Design review of a minibinder against a HEPN domain-containing protein

The target is a HEPN domain-containing protein from Oscillatoriophycideae.

Target sequence: MTFNWEDYLTLATELFGESSTSSIQEARFRSAISRAYYAAFNQARIFLESRDKVIIPSVNVHKYVISQFQTSLDNRRHKIGNCLLVLRVYRNQADYDPDIIIKNETCQEALVLARRIILSLDNL

Starting binder sequence: SEEDKEMLKLGLLVVRILLKRYKNNPRLKKMFRELKREIERALATGDYDLETIRRRMVENFRTGREVKGDDDDDDDD

Folding the sequences together gives this model.
Amino acid sequence: MTFNWEDYLTLATELFGESSTSSIQEARFRSAISRAYYAAFNQARIFLESRDKVIIPSVNVHKYVISQFQTSLDNRRHKIGNCLLVLRVYRNQADYDPDIIIKNETCQEALVLARRIILSLDNL
Amino acid sequence: SEEDKEMLKLGLLVVRILLKRYKNNPRLKKMFRELKREIERALATGDYDLETIRRRMVENFRTGREVKGDDDDDDDD
Repeated sequence: MTFNWEDYLTLATELFGESSTSSIQEARFRSAISRAYYAAFNQARIFLESRDKVIIPSVNVHKYVISQFQTSLDNRRHKIGNCLLVLRVYRNQADYDPDIIIKNETCQEALVLARRIILSLDNL
Repeated sequence: SEEDKEMLKLGLLVVRILLKRYKNNPRLKKMFRELKREIERALATGDYDLETIRRRMVENFRTGREVKGDDDDDDDD
């Protein structure tokens, strides 16, 4: 049985939807953004390995995966890479920056980006 | 078209991220500032060739990827 990375996006959606009155609401938003990123990132990584037969390096994996899409001449792949880059910025803020406030709108944008990436990968 | 505008807006966000990332590299900073200006002009005027801008983005992103010490990595765990 192989873990389905899209379950991270399902989890992210549930964390977002349950956060409205929670005393730890921002922690739920930050967790949702992080899980949404990893859902999209791992689906992109699997795509490169399974369809393109790319050997993913053992270091700088996030940079490598994103750049493979961002530097493609295929418009659809280029767009996926740009979405991944932006979503990764949100994840870095959510995971490592205690000095910013992460609001509902930012979390919602991250979920939209993640869904767009996964749907776009499915249509390649 | 609206899809073209969304593509340009996404590209602009990416260029802003890259300008911050490469703020200590004058060559890349200049290159991405020029790309930023082109995307902004396209959005403001509506007079652009999207395919030309996209190819320039791909070329500039490839140049940036080749620079040692690209600091977009984080704790992967």

The structures here are computed, so every effect on binding should be read as a prediction rather than a measurement.

The first variant changes binder Val14 to Tyr and is predicted to bind far more weakly than the starting design, which serves as the initial template. In the binder's first helix, Val14 rests against target Asn82 and Leu85. With tyrosine, no reliable bound arrangement emerges, so there are no new contacts to compare. A plausible reading is that the ring needs more room than this site offers.

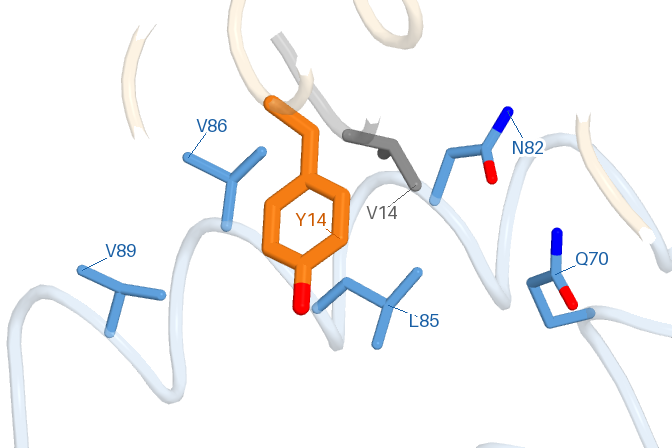
Val14 to Tyr near target Asn82, Leu85 and Val86, with the old side chain in gray, the new one in orange and target residues in blue. Only one of the repeated predictions is pictured each time, with dashes for its possible hydrogen bonds; the discussion ignores those that don't recur across predictions.

Two substitutions in the third helix, Val58 to Arg and Arg65 to Tyr, together give a variant predicted to bind much more tightly. Val58 touches target Thr71 and His78, while the longer arginine keeps both, reaches Leu73 and hydrogen bonds to Asn75. At position 65, tyrosine gives up arginine's hydrogen bond to target Ser67 but lies against Lys63 and Ser67 and bonds to Gln70. Nearby, binder Glu51 gains a hydrogen bond to target Asn75 and binder Met57 meets His78, while binder Arg54 lets go of Leu73 and His78. Both new side chains pair a broad surface with a polar tip, which may suit this partly polar face, though neither can take sole credit. This variant becomes the template.

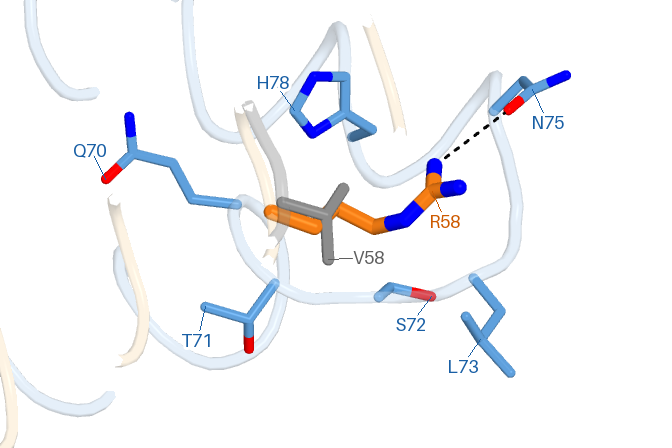
Val58 to Arg, with target Thr71, Leu73, Asn75 and His78.

With Arg58 to Tyr, the binder is expected to bind far more weakly. Of the arginine's target partners, tyrosine retains only Leu73, losing Thr71, His78 and the hydrogen bond to Asn75. Binder Leu10, Glu51 and Arg62 also lose contacts, with target Cys83, Asn75 and the Thr71 backbone respectively. Size alone is evidently not enough, and a flexible chain probably follows this surface better than a rigid ring. Arg58 stays.

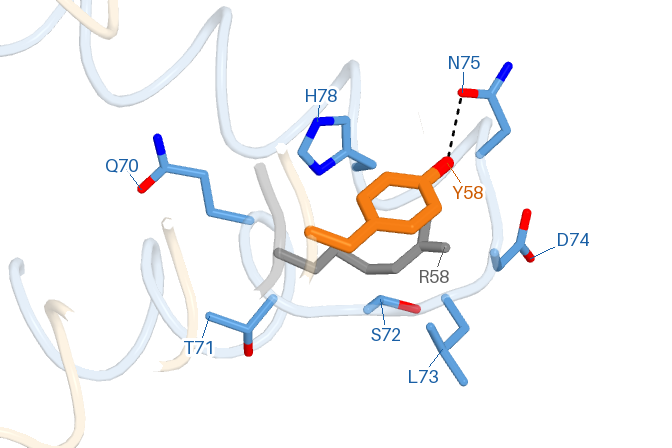
Arg58 to Tyr among target Thr71, Leu73, Asn75 and His78.

Changing Asp76 to Asn leaves predicted binding essentially unchanged. In the binder's acidic tail, the aspartate only grazes target His62, and the asparagine only grazes Tyr96. Removing a charge with no firm partner appears to matter little, and the template keeps Asp76.

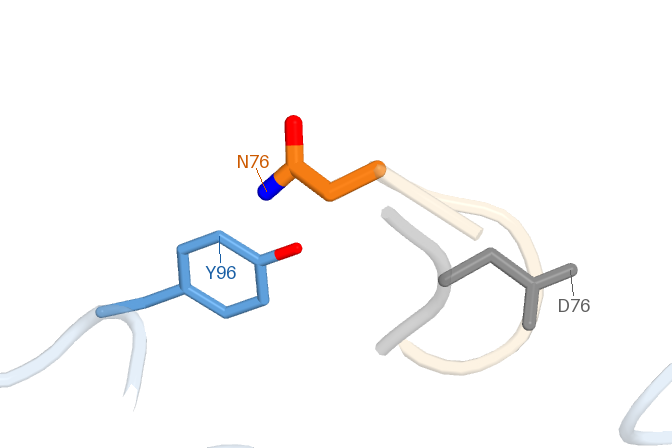
Asp76 to Asn near target Tyr96, with the old binder superimposed on the new pose.

The variant carrying Tyr65 to Lys is predicted to bind more weakly. Lysine touches and hydrogen bonds to target Ser67, much as the original arginine does, but lacks tyrosine's contacts with Lys63 and Gln70. Binder Leu18, Phe61 and Arg62 lose packing against the target, although binder Arg54 picks up target His78 and Arg58 picks up Ser72. A neutral ring may be a better neighbor for target Lys63 than another positive charge, and Tyr65 is retained.

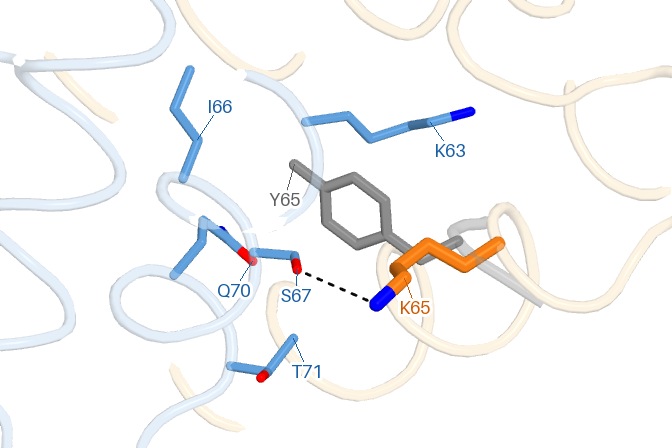
Tyr65 to Lys, with target Lys63, Ser67 and Gln70.

For Val14 to Ile, the prediction is much weaker binding. Isoleucine keeps the contacts with target Asn82 and Leu85 and adds Val86. However, binder Ile17 loses Val86 and binder Leu18 loses Leu85, while the tail's Asp75 gains a contact with target Arg91. Taken with the tyrosine result, this suggests a snug site where even one extra carbon holds the neighboring side chains off the target. Valine remains.

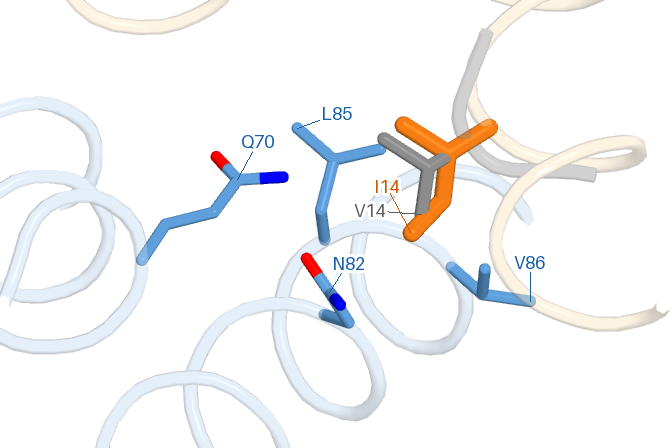
Val14 to Ile beside target Asn82, Leu85 and Val86.

Replacing Asp75 with Asn makes no appreciable difference to predicted binding. The aspartate forms a salt bridge with target Arg88, whereas the asparagine has no lasting partner. An exposed ion pair on a mobile tail may be worth little, since water competes for both charges. The template is unchanged.

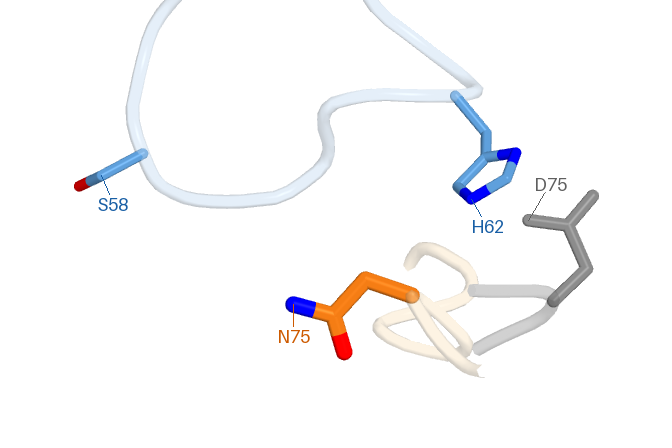
Asp75 to Asn with target Ser58 and His62, the old binder overlaid on the new pose.

When Ile17 goes to Gly, the binder is predicted to bind far more weakly. Ile17, in the first helix, covers target Val86 and Val89, and the glycine variant finds no dependable pose. Glycine removes the hydrophobic side chain and also tends to destabilize helices, so either effect could be responsible. Ile17 is kept.

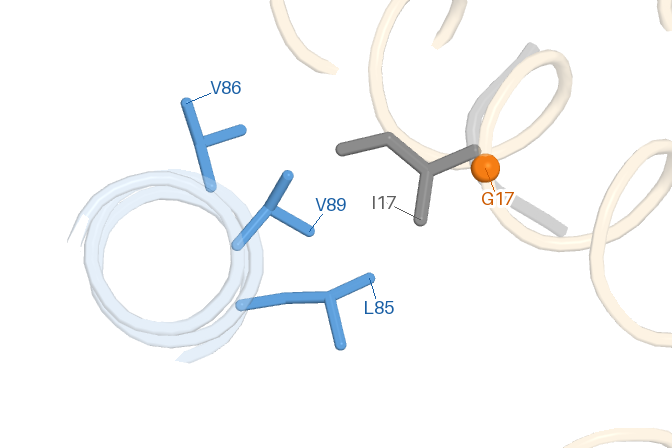
Ile17 to Gly near target Leu85, Val86 and Val89, with the variant placed on the earlier design's pose.

Met7 to Glu yields a variant predicted to bind more tightly. In the template, this methionine early in the first helix has no consistent target contact, while glutamate settles against target Lys79. An acidic group beside a lysine is a reasonable match, although the modeled contact is packing and not a salt bridge. Far away, binder Asp76 gains a salt bridge with target Arg91. This variant, which also carries Arg58 and Tyr65, is the new template.

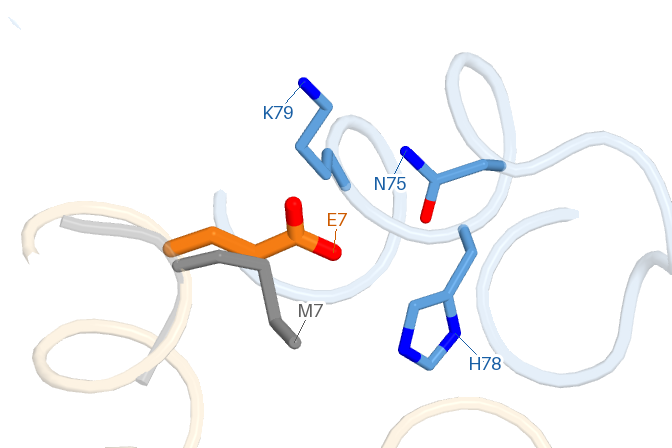
Met7 to Glu, with target Asn75, His78 and Lys79.

Combining Asp71 to Glu with Asp72 to Gly leaves the binder predicted to bind about as tightly as before. Asp71 brushes target Asn60 and Lys63, and glutamate brushes only Lys63. Asp72 lies against Lys63 and pairs with target Arg88, and glycine does neither. Another tail salt bridge thus seems dispensable, perhaps because other aspartates remain close by. Neither substitution is adopted.

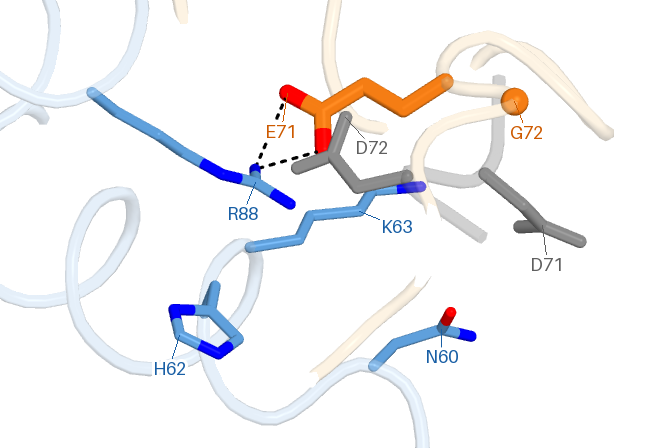
Asp71 to Glu and Asp72 to Gly, with target Asn60, His62, Lys63 and Arg88.

Arg33 to Glu together with Met57 to Leu has little effect on predicted binding. Position 33, in the second helix, makes no regular target contact with either charge. In the third helix, Leu57 sits more firmly against target His78 than the methionine does. Binder Arg54 also gains His78, and Ile17 and Arg58 add contacts with target Leu85 and Ser72, but binder Phe61 loses His78 and Tyr65 loses its bond to Gln70. The gains and losses may simply cancel, and the template stands.

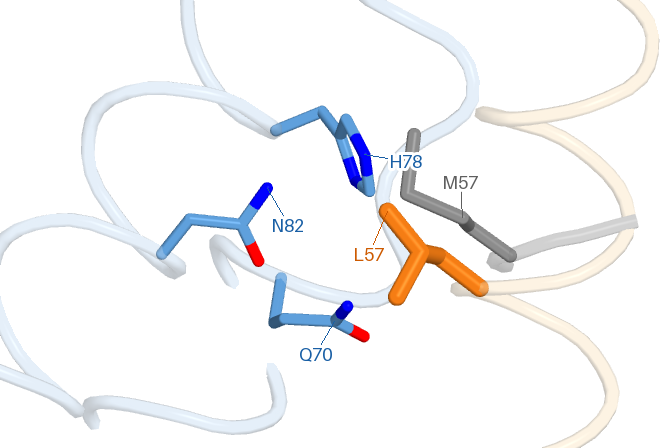
Met57 to Leu near target Gln70, His78 and Asn82.

A variant with Asp71 to Ser and Asp76 to Asn is expected to bind about as well as the template. Serine skims target Asn60 and Lys63 just as aspartate does. In the current template, Asp76 hydrogen bonds to target Tyr38 and Tyr96, rests on Tyr96 and forms the salt bridge with Arg91, and asparagine holds none of these. The contacts would suggest a loss and so do not explain the outcome. Both aspartates stay.

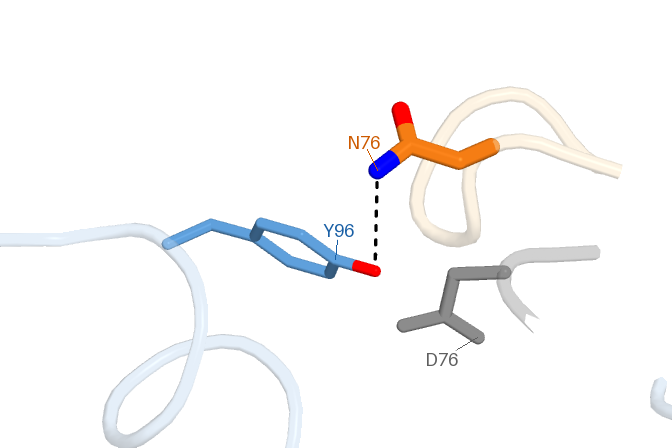
Asp76 to Asn beside target Tyr96, with the old binder aligned onto the new pose.

Pairing Glu7 to Gln with Arg62 to Met produces a binder predicted to bind much more weakly. Gln7 no longer holds the contact with target Lys79. Met62, in the third helix, still touches target Thr71 but cannot donate arginine's hydrogen bond to its backbone, and binder Tyr65 loses its bond to Gln70. Losing the charge at position 7, the donor at position 62, or both could account for the drop, and this variant cannot separate them. Glu7 and Arg62 are retained.

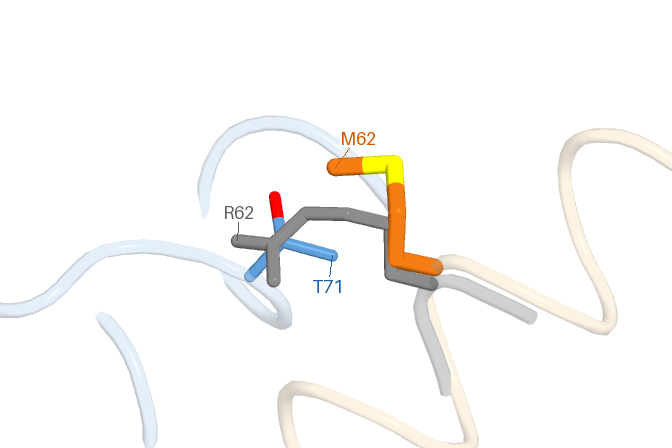
Arg62 to Met next to target Thr71.

Shortening Arg54 to Ser also gives far weaker predicted binding. This third-helix arginine lies against target Asn75, which serine hardly reaches. Binder Tyr65 again loses its bond to target Gln70, and new contacts from binder Glu7 to target Arg116 and from Ile17 to Leu85 do not compensate. The likely lesson is that position 54 needs enough side chain to span the gap. Arg54 stays.

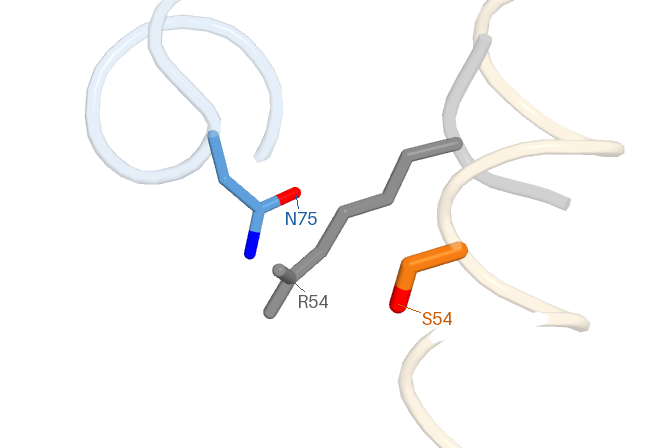
Arg54 to Ser near target Asn75.

On its own, Asp71 to Ser is predicted to bind no more tightly or weakly than the template. The faint contact with target Lys63 persists and the one with Asn60 disappears. Aspartate, glutamate and serine all appear acceptable at this peripheral position, and the template is left alone.

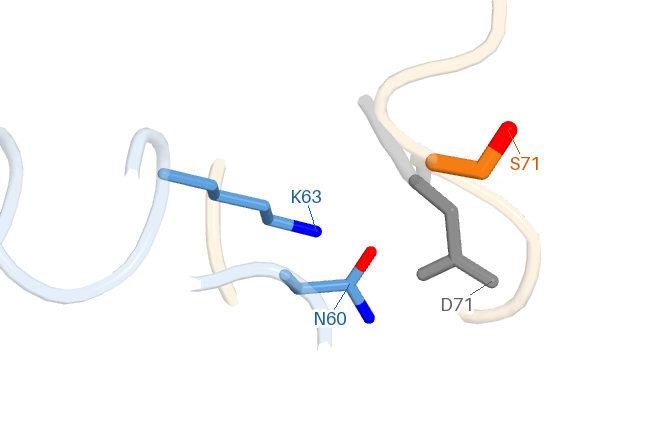
Asp71 to Ser, with target Asn60 and Lys63.

Asp76 to Asn, now made alone on the Glu7 template, leaves predicted binding level. The aspartate's contacts with target Tyr38, Arg91 and Tyr96 give way to a hydrogen bond from the binder backbone to Tyr96. Asp76 is kept, but its network appears to contribute little. That also makes the Arg91 salt bridge an unlikely explanation for the benefit of Glu7.

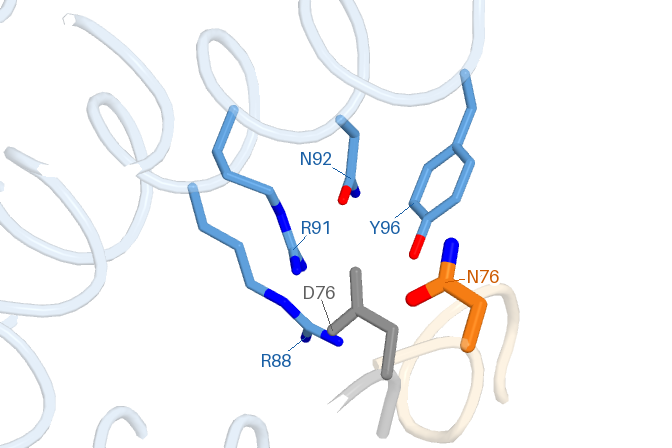
Asp76 to Asn with target Arg88, Arg91, Asn92 and Tyr96, the old binder superimposed on the new pose.

With Arg54 to Phe and Asp72 to Leu, modeled binding is about the same as the template's. Phenylalanine keeps the contact with target Asn75 and extends to His78 and Lys79, while Leu72 gives up target Lys63 and Arg88. Binder Glu7 gains a salt bridge to target Arg116, and binder Tyr65 meets Thr71. Set beside the serine result, this suggests that bulk matters more than charge at position 54, although the two substitutions could offset each other. Neither is carried forward.

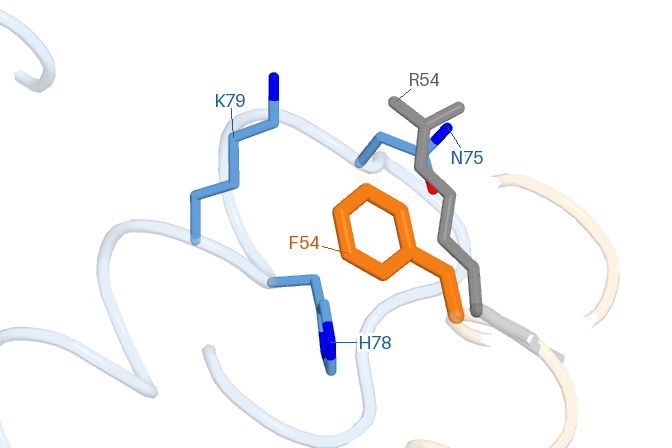
Arg54 to Phe against target Asn75, His78 and Lys79.

The best design overall carries Met7 to Glu, Val58 to Arg and Arg65 to Tyr. It has a confidently modeled interface and is predicted to bind much more tightly than the starting design.

Final binder sequence: SEEDKEELKLGLLVVRILLKRYKNNPRLKKMFRELKREIERALATGDYDLETIRRRMRENFRTGYEVKGDDDDDDDD

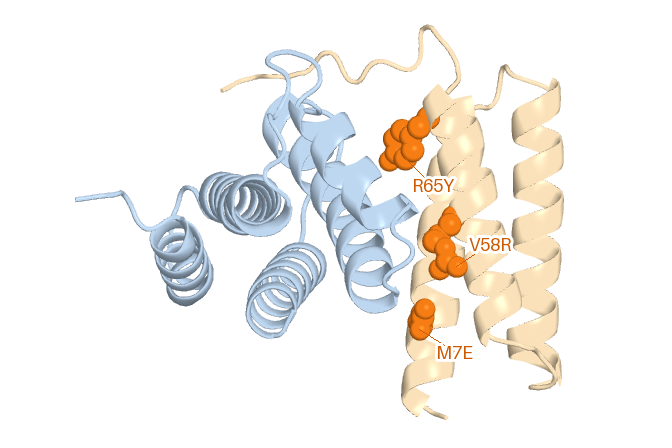
The final complex, with the target in pale blue, the binder in pale orange and the side chains that differ from the start as orange spheres.

The predictions favor a binder that holds this target with two helices. The first needs closely fitted hydrophobic side chains over target Asn82, Leu85, Val86 and Val89, with valine at position 14 and isoleucine at 17, along with glutamate at 7 beside target Lys79. Binder Leu10, Leu13 and Leu18 share this surface, but like Phe61 in the third helix they are untested.

In the third helix, the predictions favor a large side chain at 54 against target Asn75, a long, flexible arginine at 58 across Thr71, Leu73 and His78, and tyrosine at 65 reaching Lys63, Ser67 and Gln70. Arginine at 62, bonded to the target's Thr71 backbone, is worth keeping, though its role is not isolated. They argue against enlarging position 14, glycine at 17, serine at 54, tyrosine at 58, lysine at 65, and combining glutamine at 7 with methionine at 62. The tail substitutions tried at 71, 72, 75 and 76 barely move predicted binding, so the tail's salt bridges should carry less weight in design decisions than the fit of the two helices.